A binder for the OCT domain of the GTPase Obg from Herpetosiphon aurantiacus faces a chemically mixed surface. The site joins an alanine-rich helix, a strand bearing both greasy and polar side chains, and loops that carry charge. The problem is to cover the nonpolar parts without crowding them or leaving buried polar groups unpaired.

The target sequence is: FSNIDPNDFWLETEEDGVLRVHGEKIERLVSMTNFAQSESLERLQRVLEAMGVSAALFAAGVRHGDPVRIEKAELLWQD

The starting design, a 94-residue helical minibinder, is: SDEEIEELMRRARKLLKLHKKAYSAVKKSPTLSSARKNIFKSIFNFVKRLIKRALKKKSKKKLKRTLKFLKRAYKNFKLLAKELEAEEKAAAAQ

Predicted starting complex, target first:
Amino acid sequence: FSNIDPNDFWLETEEDGVLRVHGEKIERLVSMTNFAQSESLERLQRVLEAMGVSAALFAAGVRHGDPVRIEKAELLWQD
Amino acid sequence: SDEEIEELMRRARKLLKLHKKAYSAVKKSPTLSSARKNIFKSIFNFVKRLIKRALKKKSKKKLKRTLKFLKRAYKNFKLLAKELEAEEKAAAAQ
């Protein structure tokens, strides 16, 4: 059986210093999120929390208001 | 100056050692779940890559930026580990 875990994610910094989150499931979820709808954003935030992405960003030093990139989106991180 | 860059590189290596020690404690934790330990593993791997890149560049500007970021990351890493351990101990006591 494959050792691939679709819930795996990892962090990188881009050339401008902004953090990017990689991961098959996270990137797919972000690509399907309607950012014009507050309910969709809230659902995405709950999923990121459940997967441990929010904790990872905190422990990597991200502060409230810092930009974070996932897929084609740039989000302002909120506590 | 070359002396300032060498001092910044020394500080970066020290922060890497501190992160490695903090991550070692997380790995040995009898309280934290495997899923939470994997989060800290991912963060530690990210920290290693960031420090290695900064040491290779040997740029005063990049080293200063990296050190500022890493000091905050180290503080948050330790704080999160302590909070999650306390949370799991409290849950187990119920």
């Amino acid at each position: 059986f494959s050792n691939i875990d679709p819930n795996d994610f990892w962090l990188e910094t881009e050339e401008d210093g902004v953090l990017r989150v990689h991961g098959e499931k996270i990137e797919r979820l972000v690509s399907m999120t309607n950012f014009a709808q507050s309910e969709s954003l809230e659902r995405l935030q709950r999923v990121l929390e459940a997967m441990g992405v929010s904790a990872a960003l905190f422990a990597a030093g991200v502060r409230h208001g810092d930009p974070v990139r996932i897929e084609k989106a740039e989000l302002l991180w909120q506590d | 100056s070359d002396e300032e860059i060498e001092e910044l590189m020394r500080r970066a290596r020290k922060l890497l050692k501190l992160h490695k020690k903090a991550y070692s404690a997380v790995k040995k934790s009898p309280t934290l779940s495997s899923a939470r330990k994997n989060i800290f593993k991912s963060i530690f791997n990210f920290v290693k890559r960031l420090i290695k890149r900064a040491l290779k560049k040997k740029s005063k500007k990049k080293l200063k930026r990296t050190l500022k970021f890493l000091k905050r990351a180290y503080k948050n890493f330790k704080l999160l580990a302590k909070e999650l351990e306390a949370e799991e101990k409290a849950a187990a006591a119920q």

All structures and binding effects here are model predictions, and experiments might show something different.

At the start, the binder's second helix lays I39 and I43 against the target helix and F46, R49 and L50 along the strand. Its third helix brings F69, R72, A73, N76 and L80 to the target helix and the loop beyond. Each round is compared with the working design, the best variant up to that point.

Introduce F46A, in the second helix, and the prediction is an improvement in binding. The phenylalanine lies against target L11, E12, T13, L19 and A60. Alanine gives up that packing, but its backbone forms a hydrogen bond to target T13. Binder R49 moves its hydrogen bond from the backbone of target L11 to that of T13, and binder S42 takes over at L11. The bulky ring may have kept the helix from settling against the strand. F46A enters the working design.

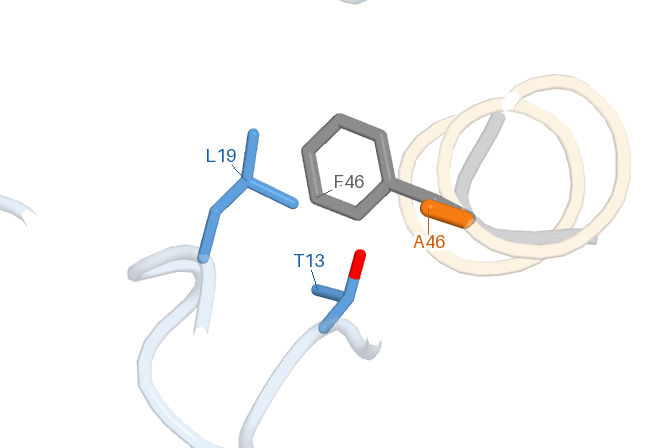
F46A beside target T13 and L19, with the old binder laid onto the new pose, the old side chain gray, the new one orange and target residues blue. Throughout, dashed lines are the polar contacts of just the one model drawn; the discussion ignores those that don't recur across predictions.

In the model, R53K seems to hurt binding. The arginine, further along the second helix, touches target E15 and hydrogen-bonds to its backbone. Lysine keeps the contact but trades the hydrogen bond for a salt bridge. Meanwhile binder R49 and L50 stop packing against target T13, and L50 also leaves target G17. The new charge pair apparently does not offset the looser fit nearby, and R53 stays.

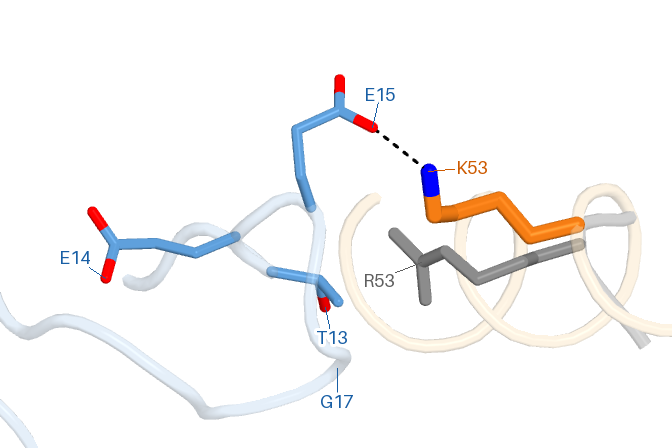
R53K with target T13, E14, E15 and G17.

The binder carrying L80M, in the third helix, is predicted to underperform the working design in binding the target. Leucine rests on target A55 and A59, and the longer methionine reaches F58 as well. However, binder R49 loses its salt bridge to target E12, and binder F69 loses contact with target A60. These distant losses may outweigh the local gain. Leucine is retained.

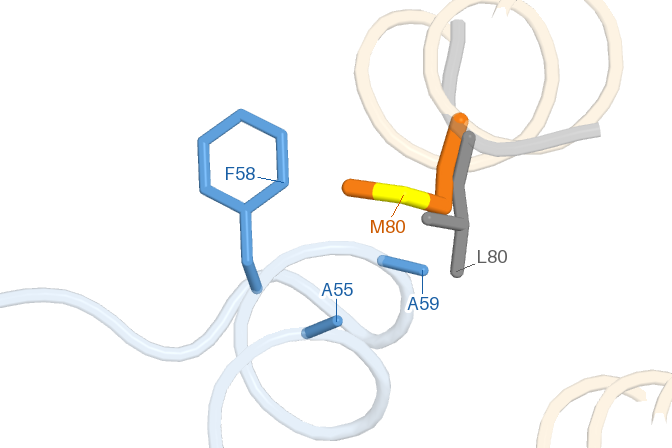
L80M with target A55, F58 and A59.

For the L18A/I43V/R53K variant, the computed result is parity in binding with the working design. Position 18, in the binder's first helix, has no lasting contact with the target in either form. Valine at 43 covers target A56, A59 and A60 just as isoleucine does, and K53 again pairs with target E15. Binder I39 shifts from target F9 to G52, A55 and A56, while binder A46 loses its hydrogen bond. Since R53K alone is unfavorable, the other substitutions may together compensate for it. None is carried forward from this round.

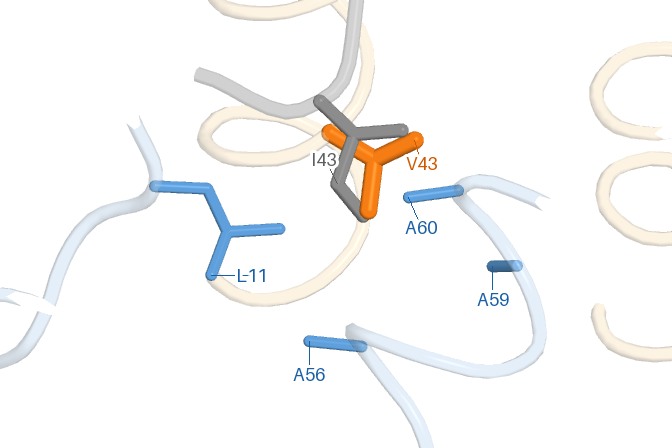
I43V with target L11, A56, A59 and A60.

With R72H, predicted binding comes out far weaker than for the working design. The arginine, in the third helix, donates a hydrogen bond to the backbone of target G61 and lies against target R63 despite their like charges. With histidine, the binder has no reliable placement on the target. A plausible reading is that the shorter side chain cannot reach the loop backbone, and that this matters more than easing charge repulsion. R72 stays.

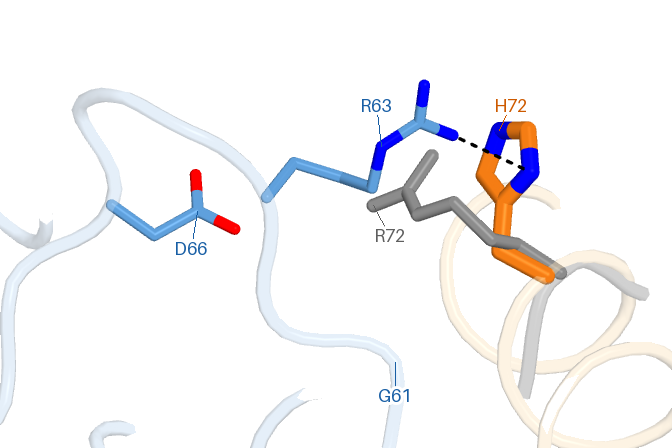
R72H with target G61, R63 and D66.

Introduce I43A/N76R and modelled binding declines. Binder I43 covers the target's helical alanines, while N76 fits against target F58 and A59 and hydrogen-bonds to the F58 backbone. The variant's pose is too uncertain for new contacts to be read. Alanine may leave a gap and arginine may be too long, but their effects cannot be separated. Neither is kept.

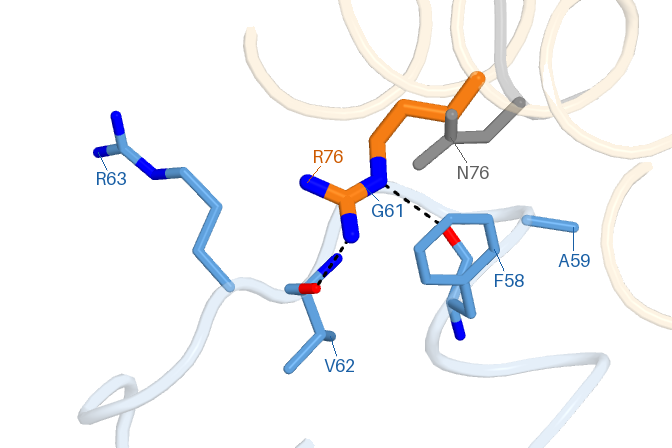
N76R with target F58, A59, G61, V62 and R63.

S42T/I43V, at adjacent positions in the second helix, seems to help predicted binding greatly. Threonine keeps serine's contact with target W10 and its hydrogen bond to the L11 backbone, and valine keeps the same target alanines. The differences lie elsewhere: binder I39 moves from target F9 to A56, binder L80 gains target F58, and binder R53 replaces R49 in bonding to the target T13 backbone. The pair may seat the helix more snugly, although the local contacts do not explain so large a gain. Both substitutions join the working design.

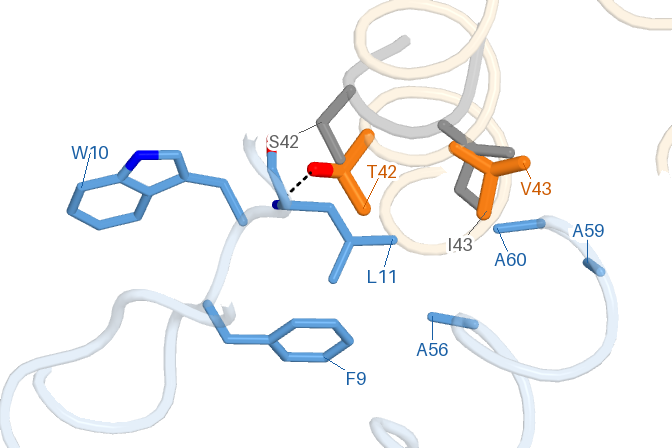
S42T/I43V with target F9, W10, L11, A56, A59 and A60.

Carrying R53T, the binder is expected to roughly match the working design in binding. Here the arginine hydrogen-bonds to the backbones of target T13 and E14 and forms a salt bridge with E15, whereas threonine only grazes E15. The contacts do not explain why so much can be lost at no clear cost, though exposed polar interactions often add little because water competes for them. The working design keeps R53.

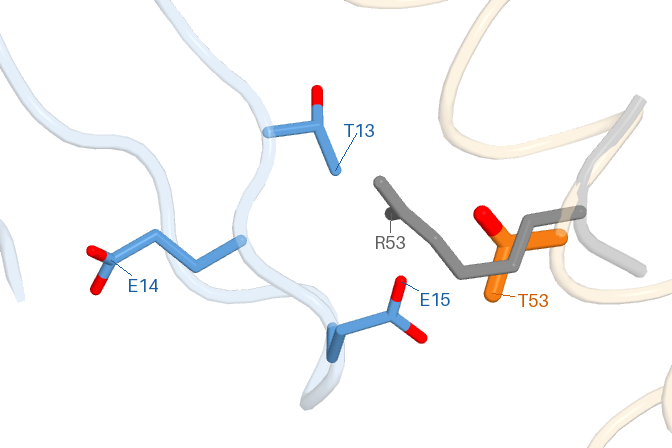
R53T with target T13, E14 and E15.

When binding is computed for A73R/N76M, the result is a large loss relative to the working design. Binder A73 sits directly against target A60, where an arginine probably lacks room, and a methionine side chain cannot reproduce the hydrogen bond from N76 to the target F58 backbone. No dependable pose emerges, so either substitution or both could be responsible. Both are set aside.

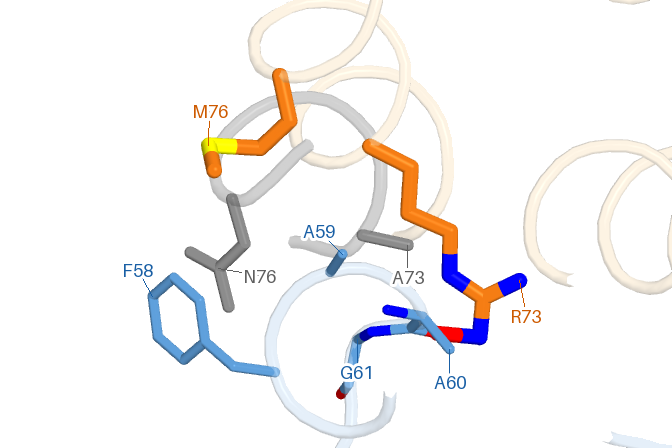
A73R/N76M with target F58, A59, A60 and G61.

With N76I/L79I, modelled binding is much weaker than for the working design. Binder L79 only brushes target F58, while N76 both packs against that residue and bonds to its backbone. The variant cannot be placed with confidence. Isoleucine at 76 would leave that backbone without its polar partner, a likely cause, though the change at 79 may contribute. The working design is unchanged.

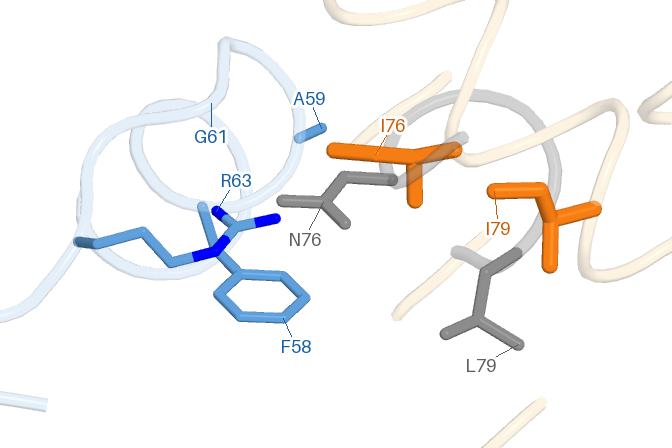
N76I/L79I with target F58, A59, G61 and R63.

Introduce I39L/T42L/V43I and what follows is a steep decline in predicted binding. The binder adopts a different pose. Its residue 39 moves from target A55 and A56 to F58, residue 42 leaves target W10 and L11 for a glancing contact with A55, and residue 43 shifts from the target's alanine patch to F58 and A59. Modest changes of shape, taken together, appear to disrupt the fit of the second helix. None is adopted.

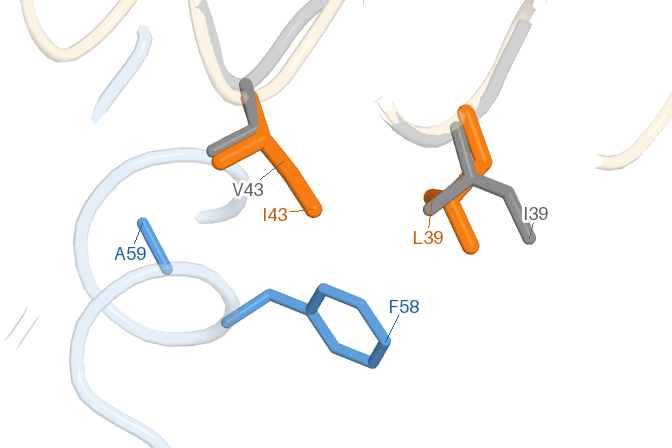
V43I and I39L with target F58 and A59, the old binder laid onto the new pose.

By prediction, N38V/N76D seems to hurt binding severely. Binder N38 has no persistent target contact, which directs suspicion to position 76 without proving it, and the variant yields no trustworthy pose. Aspartate is nearly the size of asparagine, but it cannot donate a hydrogen bond and would bring a negative charge toward the backbone carbonyl of target F58. Both asparagines remain.

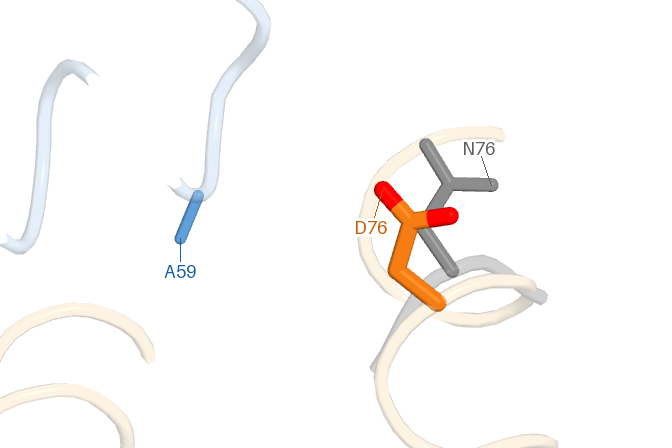
N76D with target A59, the old binder laid onto the new pose.

The binder carrying R53K/K62L underperforms the working design in computed binding. Lysine at 53 replaces arginine's hydrogen bonds and salt bridge with faint contacts to target T13 and E15. Position 62, in the binder's third helix, skims target E15 both before and after. Binder T42 and A46 also lose their hydrogen bonds to the target strand, although R49 gains one. Because threonine is tolerated at 53, the cost may lie in this rearrangement more than in losing arginine. The pair is not kept.

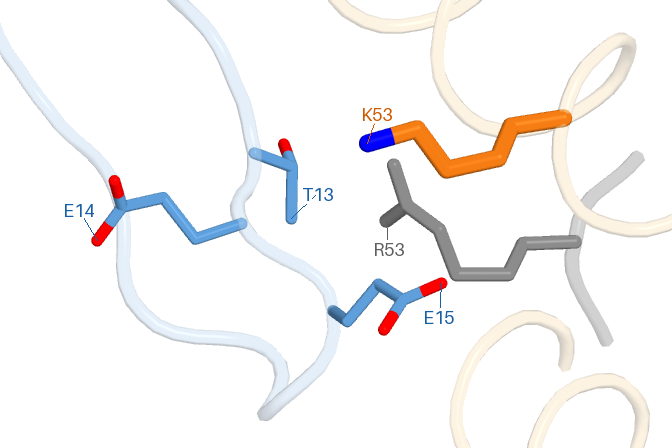
R53K with target T13, E14 and E15.

For T42I/A46L/K62L, the predicted result is a gain in binding over the working design. Isoleucine at 42 exchanges threonine's hydrogen bond and target W10 contact for packing against target F9 and L11. Leucine at 46 gives up the backbone bond to target T13 and covers L11, E12 and L19, while binder L62 makes no sustained contact. Binder F69 also reaches target L19, and binder R49 bonds to the target L11 backbone as R53 loses its backbone bonds. Nonpolar packing seems to repay the lost hydrogen bonds, with leucine perhaps fitting where phenylalanine is too bulky, but no single substitution can take the credit. All three are carried forward.

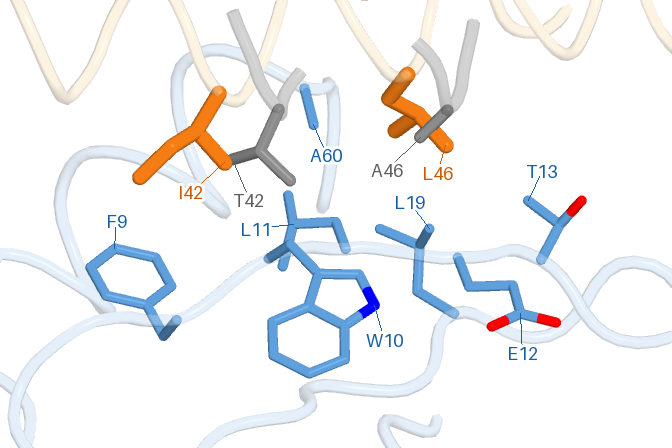
A46L and T42I with target F9, W10, L11, E12, T13, L19 and A60.

The best design overall is therefore S42I/I43V/F46L/K62L relative to the start. It is predicted to bind far better than the starting design, and its interface is modelled with confidence.

Its sequence is: SDEEIEELMRRARKLLKLHKKAYSAVKKSPTLSSARKNIFKIVFNLVKRLIKRALKKKSKKLLKRTLKFLKRAYKNFKLLAKELEAEEKAAAAQ

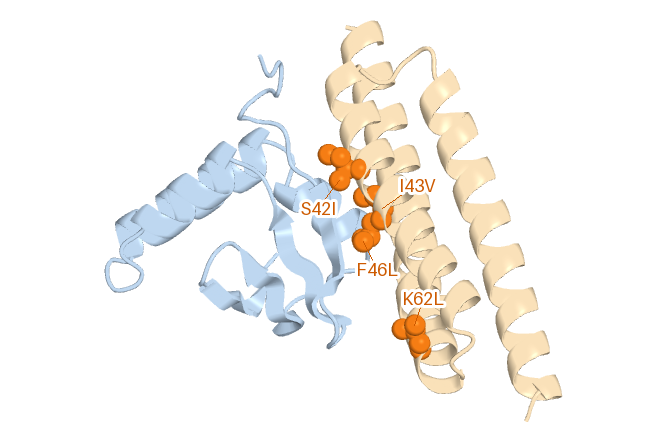
The whole final complex, with the target pale blue, the binder pale orange and side chains that differ from the start as orange spheres.

Against this target, the predictions favor a second helix with medium-sized aliphatic side chains: binder I39 and V43 on the target's alanine-rich helix, and binder I42 and L46 on the patch formed by target F9, L11 and L19. Binder R49 and L50 continue along the strand. In the third helix they favor a small residue at 73, leucine at 80, and hydrogen-bond donors for the target backbone, with R72 serving target G61 and N76 serving target F58. Every variant that replaces N76 is predicted to bind worse, although each also carries another substitution.

The predictions disfavor phenylalanine at binder position 46, histidine at 72, methionine at 80 and the combination of L39, L42 and I43. Position 53 accepts arginine or threonine, whereas lysine appears in no improved variant. Overall, close fit and pairing with the target backbone seem to count for more than added bulk or an extra salt bridge.